# Mutating a minibinder against histones H3 and H4

A tyrosine near the end of the target chain offers a broad aromatic surface, next to helices bearing leucines, a histidine and several acidic side chains. This site, on a target comprising histones H3 and H4 or one domain of them, was paired with a 72-residue minibinder.

Target sequence: MSVELPFAPVDTIIRRNAGNLRVSSEATEALTRRIQEQGAERAVGAAERATGDGRKTLMPEDFGVETVPDPDALELPIAPVDRIARLDIKDYRVSMDARIALASLLEAEADTVAAAAAMLARHAGRRTVKGEDIELYDELGPYFE

Starting binder: MTKNEKFLAKLDEIAEKHRSDPNALGFVDVIRNAVRSGLPMELLTKVREYVAKSGLPQEFKLDVSDLIIAFQ

This is the structural model for those sequences.
Amino acid sequence: MSVELPFAPVDTIIRRNAGNLRVSSEATEALTRRIQEQGAERAVGAAERATGDGRKTLMPEDFGVETVPDPDALELPIAPVDRIARLDIKDYRVSMDARIALASLLEAEADTVAAAAAMLARHAGRRTVKGEDIELYDELGPYFE
Amino acid sequence: MTKNEKFLAKLDEIAEKHRSDPNALGFVDVIRNAVRSGLPMELLTKVREYVAKSGLPQEFKLDVSDLIIAFQ
Repeated sequence: MSVELPFAPVDTIIRRNAGNLRVSSEATEALTRRIQEQGAERAVGAAERATGDGRKTLMPEDFGVETVPDPDALELPIAPVDRIARLDIKDYRVSMDARIALASLLEAEADTVAAAAAMLARHAGRRTVKGEDIELYDELGPYFE
Repeated sequence: MTKNEKFLAKLDEIAEKHRSDPNALGFVDVIRNAVRSGLPMELLTKVREYVAKSGLPQEFKLDVSDLIIAFQ
């Protein structure tokens, strides 16, 4: 999968959840890959919903979002998120509000994963969030709750 | 006892042995919660691999590895 997101906003999201832990480049890369996979998958699902309604434009409700947040509150940039949404769909338009909606969902997921990864790093007796913390969340995530 | 109940009982024995190590106890809680939430025993291999790379004491790593291998 090509890397569409810049690493810097993802690194910022991890650091805001990590307290005084350091953040490895491998953790940022792992979370970026997860966000892109989730974004592409969500966009395929959204496209199926739009088609079911006879539409070719994705709207926030196709992502299950009723209230679109202020894009200025988001760390994730909207243009890369739009490129992610288009990776696995064809002949759809993505409304600006749908791009913002997807960005907000991905940022919330990134915050959740980053917080769990920081907890795992602390339990591992480390002061650095590593890629393996992100990856363990991928394996255990359905069972964390 | 079910397989999960047997696993959890042995996990509690590990927690008692390592009760003075809050990091070890934190990982026991992670494993306990995952198993109680329905984590398949097959996925415990990933936990074993993660613990092996950790900074936790070697005796704890061996205790966890032995337990997980026994339930494969």

All structures and effects on binding described here are a model's predictions, and none was measured.

In the starting model, binder helix 2 lay against target Met119, Leu120, His123 and Tyr143, while helix 3 reached residues including Asp133, Leu136 and Leu140. Each step mutated the current lead, meaning the best binder so far.

## Gly55Asn

Gly55Asn improved predicted binding and was carried forward. The glycine, in a binder loop, had made a backbone-to-backbone hydrogen bond with target Ala124. Asparagine kept it, and also touched target Gly125 and hydrogen-bonded to its backbone. A small polar side chain probably suited this exposed stretch of main chain.

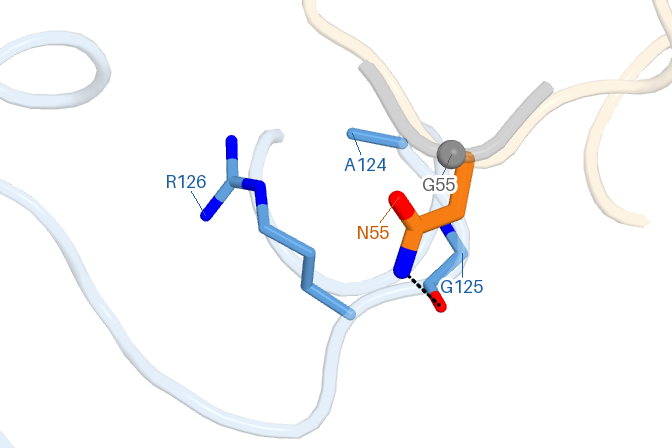
Gly55Asn beside target Ala124, Gly125 and Arg126, with the old residue gray, the new one orange and the target blue. Dashes in these pictures mark polar contacts in a single prediction; the discussion ignores those that don't recur across predictions.

## Tyr50Leu

Tyr50Leu was computed to be strongly unfavorable. From helix 3, the tyrosine had nestled against target Ala124, Glu132, Asp133 and Leu136, hydrogen-bonding to Arg126, Asp133 and the Leu120 backbone. Leucine left the binder without a reliable placement, presumably because it lacks both the reach and the hydroxyl.

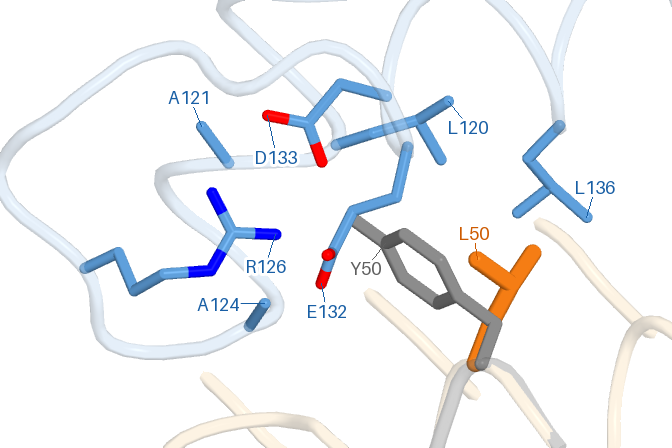
Tyr50Leu overlaid on the earlier pose, among target Leu120, Arg126, Asp133 and Leu136.

## Ala34Lys

Predicted binding was sharply reduced by Ala34Lys. The helix 2 alanine had only grazed target Tyr143, yet with lysine the complex became uncertain. There may have been too little room for a long, charged side chain.

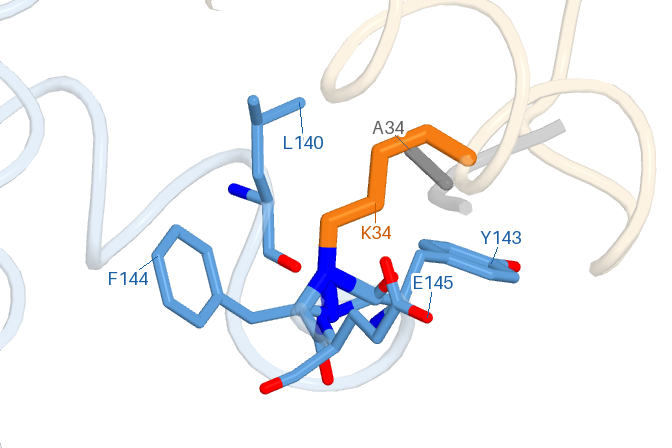
Ala34Lys near target Leu140, Tyr143 and Phe144.

## Asn23Lys/Lys46Ile

Asn23Lys/Lys46Ile was predicted to be very harmful. Binder Asn23 had rested on target His123, and binder Lys46 on target Glu139, but the double mutant could not be placed with confidence. Removing a positive charge beside a glutamate could have mattered, although neither mutation was tested alone.

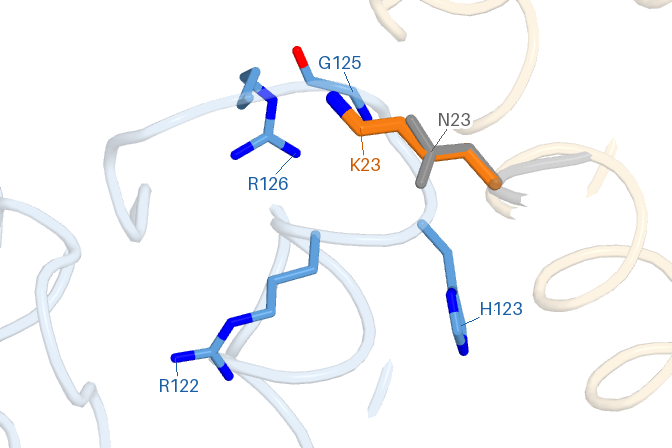
Asn23Lys overlaid on the earlier pose, near target Arg122, His123 and Arg126.

## Phe27Met/Ser37Arg

Phe27Met/Ser37Arg was computed to be favorable, and both helix 2 mutations entered the current lead. Phenylalanine had contacted target His123 and Leu136, whereas methionine met His123 and Ala124. Serine had touched only target Tyr143, while arginine extended along Tyr143, Phe144 and Glu145. Its charge plausibly suited the acidic chain end, but the gain could not be assigned to either mutation.

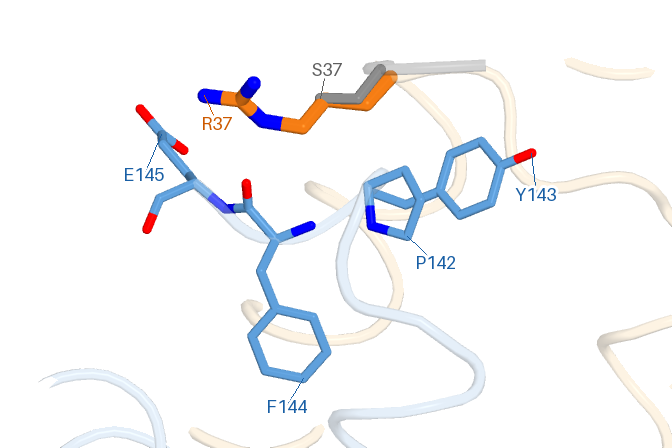
Ser37Arg alongside target Pro142, Tyr143, Phe144 and Glu145.

## Pro40Leu

Pro40Leu left predicted binding essentially unchanged and was not kept. The loop proline had leaned on target Tyr143, while leucine found no lasting partner. Binder Val30 also lost touch with target Met119, so both contacts appeared dispensable.

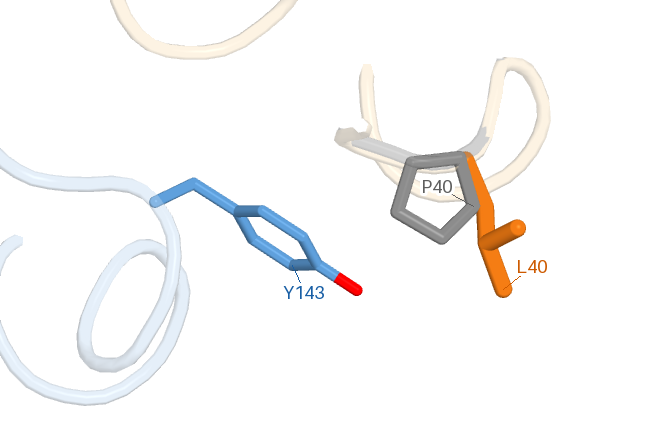
Pro40Leu near target Tyr143.

## Gly26Lys

Gly26Lys greatly reduced predicted binding. The glycine in helix 2 had just brushed target His123, and the lysine variant had no dependable docking arrangement. A long side chain may have obstructed the close approach of the helix.

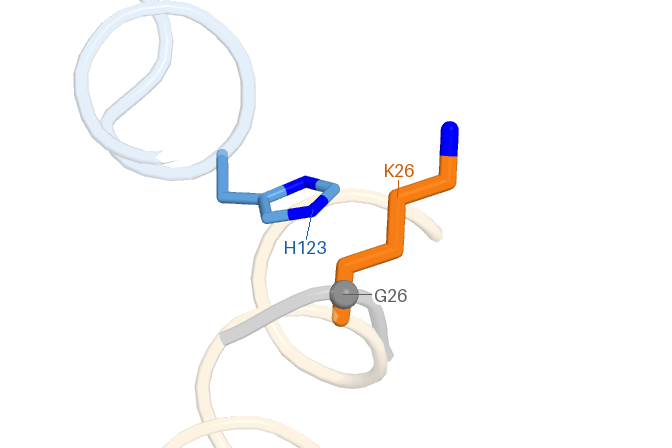
Gly26Lys opposite target His123.

## Leu39Thr

Leu39Thr was predicted to be about harmless, and the current lead stayed. The loop leucine had lain against target Leu140 and Tyr143, while threonine only skimmed Leu140. Binder Val30 again parted from target Met119. A large hydrophobic side chain seemed unnecessary here.

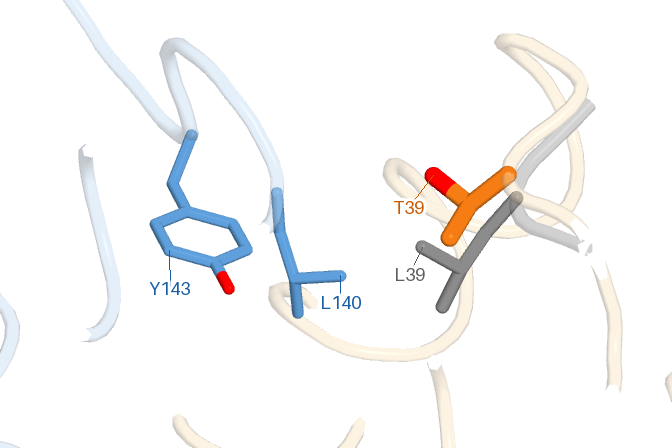
Leu39Thr beside target Leu140 and Tyr143.

## Gly26Thr

Gly26Thr was computed to be highly unfavorable. Threonine pressed on target His123, which glycine had scarcely reached. Binder Val30 lost target Met119, but that had also happened in neutral steps, so crowding at the histidine was the likelier cause. An added contact need not be a useful one.

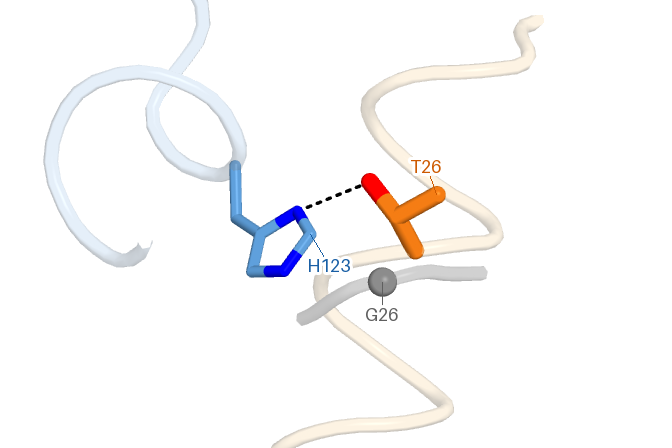
Gly26Thr next to target His123.

## Val30Ala

With Val30Ala, predicted binding was much reduced. The helix 2 valine had covered target Met119 and Leu120. Alanine touched target Phe144 instead, and binder Arg37 gained a hydrogen bond to the backbone of target Glu145. These additions apparently could not replace valine's hydrophobic fit.

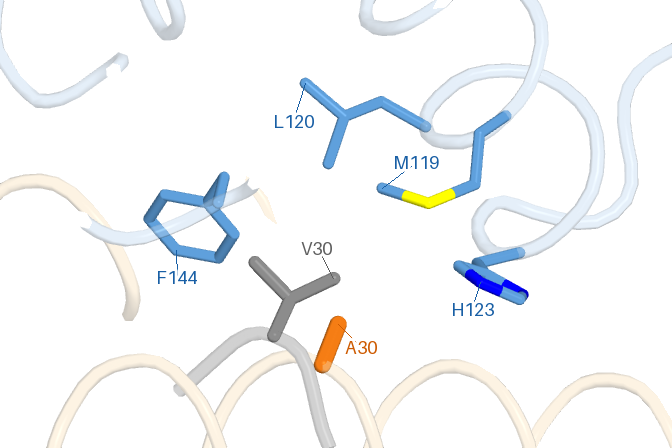
Val30Ala among target Met119, Leu120, His123 and Phe144.

## Arg37Ile/Ser54Trp

The pair Arg37Ile/Ser54Trp was predicted to be severely harmful. Binder Arg37 had run along target Tyr143 to Glu145, and the binder's loop Ser54 had sat against target Ala124. No trustworthy pose remained. The lost charge, the bulky tryptophan or both might have been responsible.

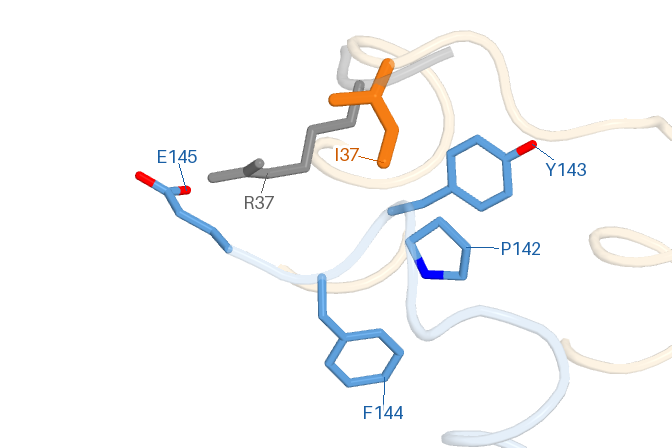
Arg37Ile overlaid on the earlier pose, beside target Tyr143, Phe144 and Glu145.

## Glu42Asp

Glu42Asp was predicted to be helpful and joined the current lead. It shortened a helix 3 side chain while preserving its charge. Neither residue made a persistent contact with the target, so the contacts did not explain the gain.

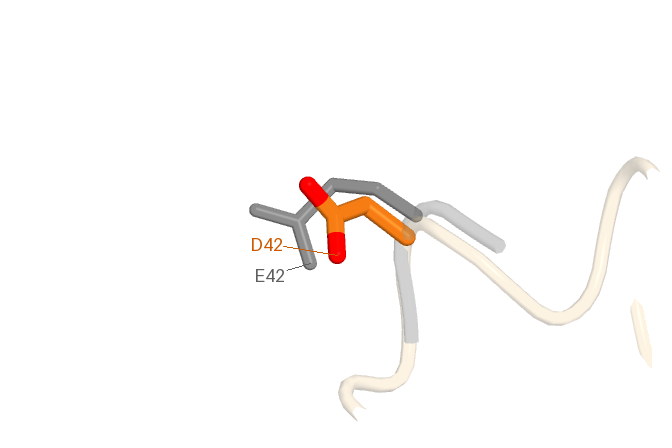
Glu42Asp, with no target residue near enough to be drawn.

## Tyr50Asp

Tyr50Asp reduced predicted binding drastically. Without the ring and its hydrogen-bonding hydroxyl, the binder's position became uncertain. Aspartate was probably too short to substitute, and it would have brought negative charge toward target Glu132 and Asp133.

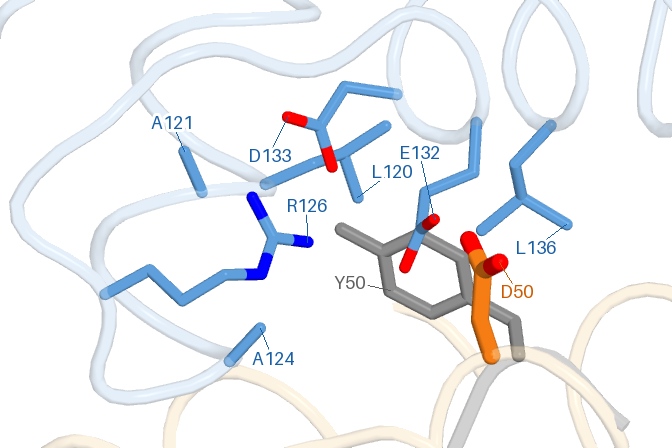
Tyr50Asp overlaid on the earlier pose, near target Arg126, Glu132 and Asp133.

## Arg37Lys

Arg37Lys was computed to be roughly neutral, so arginine was retained. In the current lead, arginine hydrogen-bonded to the backbone of target Pro142 and contacted Tyr143 and Glu145. Lysine kept the latter contacts and traded the hydrogen bond for a salt bridge with Glu145. Either long, positive side chain seemed to serve.

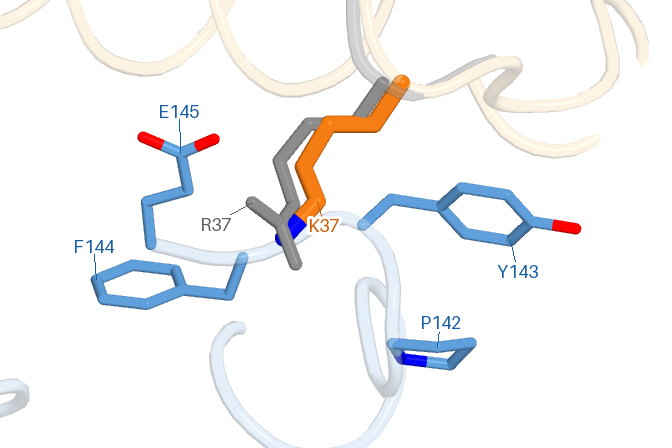
Arg37Lys alongside target Pro142, Tyr143 and Glu145.

## Tyr50Ala

Tyr50Ala was predicted to be highly harmful. A methyl group could presumably neither fill the space by target Ala124 and Leu136 nor replace the hydrogen bonds, and no convincing complex emerged.

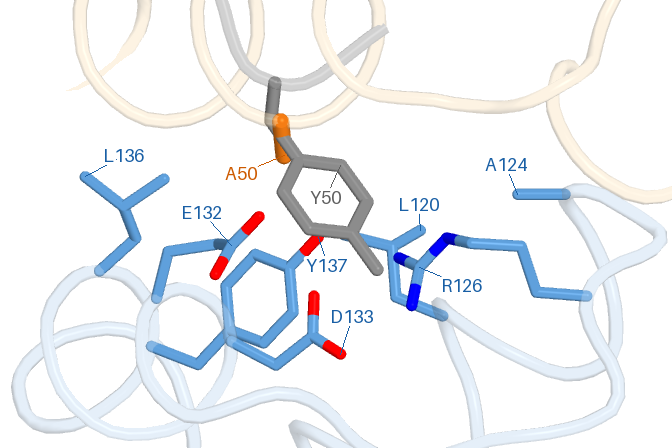
Tyr50Ala among target Leu120, Ala124, Asp133 and Leu136.

## Gly26Pro

Predicted binding was greatly reduced by Gly26Pro. Proline met target His123 more fully than glycine had, and binder Asn23 lost that histidine. Binder Val30 shifted from target Leu120 to His123 and Phe144, which binder Ala34 now also touched. Proline can distort a helix, but the similar results with lysine and threonine suggested a shared shortage of space.

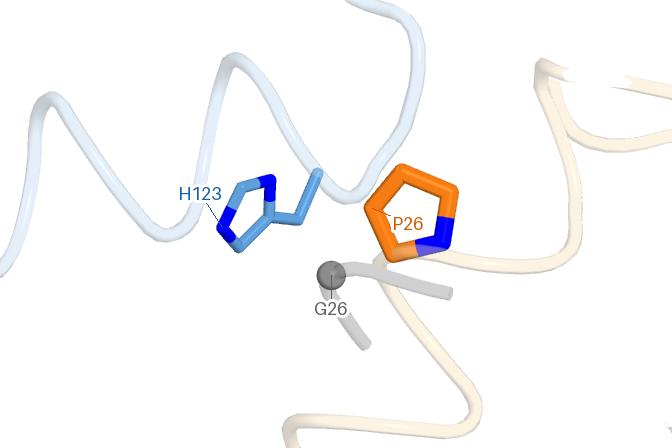
Gly26Pro facing target His123.

## Leu39Glu

Leu39Glu was computed to be very unfavorable. Glutamate gave up leucine's contact with target Leu140 and hardly reached Tyr143. Binder Ala34 lost that tyrosine, while binder Leu43 moved against target Glu139, Leu140 and Tyr143. Since threonine had been tolerated, the likely problem was negative charge beside a hydrophobic patch with acidic neighbors.

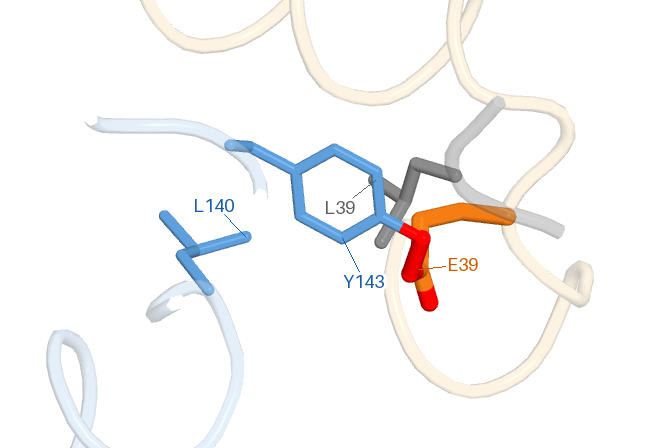
Leu39Glu beside target Leu140 and Tyr143.

## Met27Asn/Ala34Phe

Met27Asn/Ala34Phe strongly reduced predicted binding. Binder Met27 had contacted target His123 and Ala124, and binder Ala34 had rested on target Tyr143. The variant could not be reliably positioned. Crowding by phenylalanine would agree with Ala34Lys, but replacing methionine with a shorter, polar residue may also have contributed.

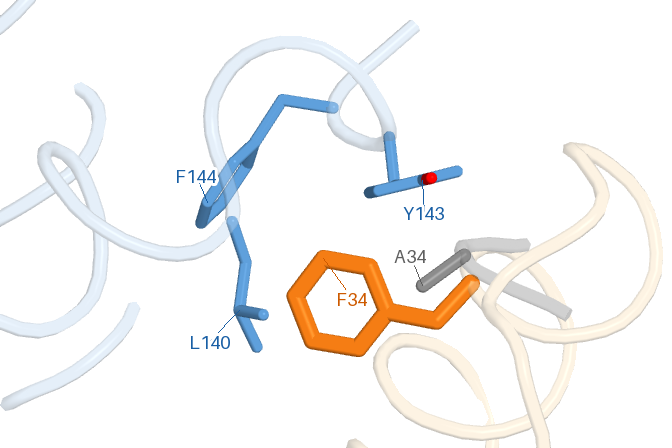
Ala34Phe near target Leu140, Tyr143 and Phe144.

## Tyr50Phe

Tyr50Phe was predicted to be harmful, though less so than the other replacements there. The ring sat against target Leu120, Ala124, Glu132, Asp133 and Leu136, but the hydrogen bonds vanished. Binder Asn23 lost target His123, while binder Val30 and Ala34 gained target Phe144, and binder Leu43 gained target Leu140. The comparison suggested that ring and hydroxyl each contributed.

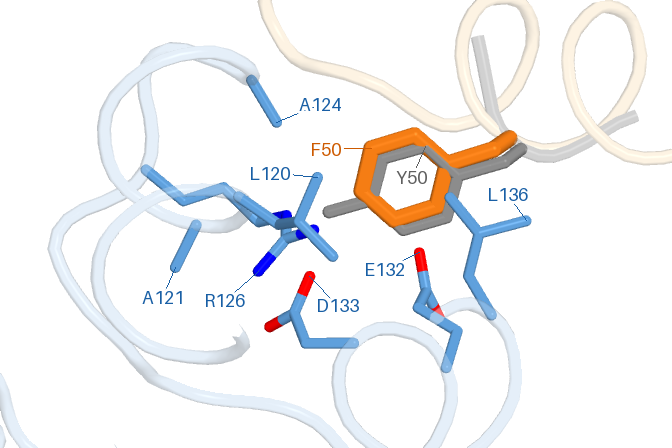
Tyr50Phe among target Leu120, Arg126, Asp133 and Leu136.

## Phe27Met/Ser37Arg/Glu42Asp/Gly55Asn

The best design carried these four mutations, and its predicted binding was greatly improved over the start, with a confidently modelled interface. Binder Asn55 still touched target Gly125, although its hydrogen bond to that residue no longer appeared.

Final binder: MTKNEKFLAKLDEIAEKHRSDPNALGMVDVIRNAVRRGLPMDLLTKVREYVAKSNLPQEFKLDVSDLIIAFQ

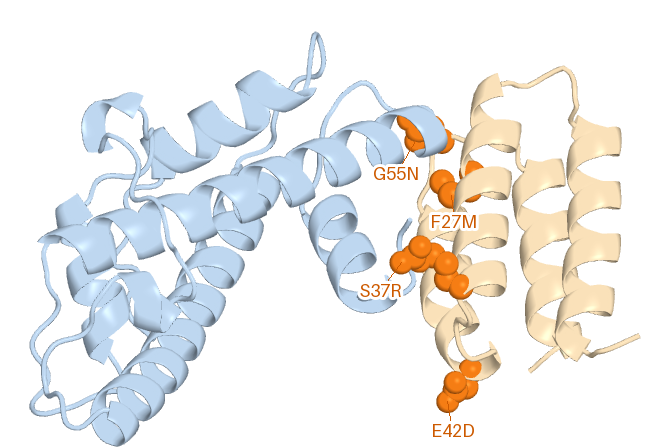
The final complex, with the target pale blue, the binder pale orange and the side chains of Phe27Met/Ser37Arg/Glu42Asp/Gly55Asn as orange spheres.

Above all, the predictions favored tyrosine at binder position 50, with its ring against target Ala124 and Leu136 and its hydrogen bonds reaching Arg126, Asp133 and the Leu120 backbone. Along binder helix 2, they favored glycine at 26 opposite target His123, valine's hydrophobic bulk at 30 against target Leu120, and a small alanine at 34 beside target Tyr143. Methionine at 27 was favored together with arginine at 37, where lysine served about equally well near target Glu145. Asparagine at 55 suited the target loop, and aspartate at 42 helped for no evident reason.

The binder tolerated threonine at 39 and leucine at 40. The predictions argued against replacing its Tyr50, shrinking Val30, adding bulk at 26 or 34, or putting a negative charge at 39.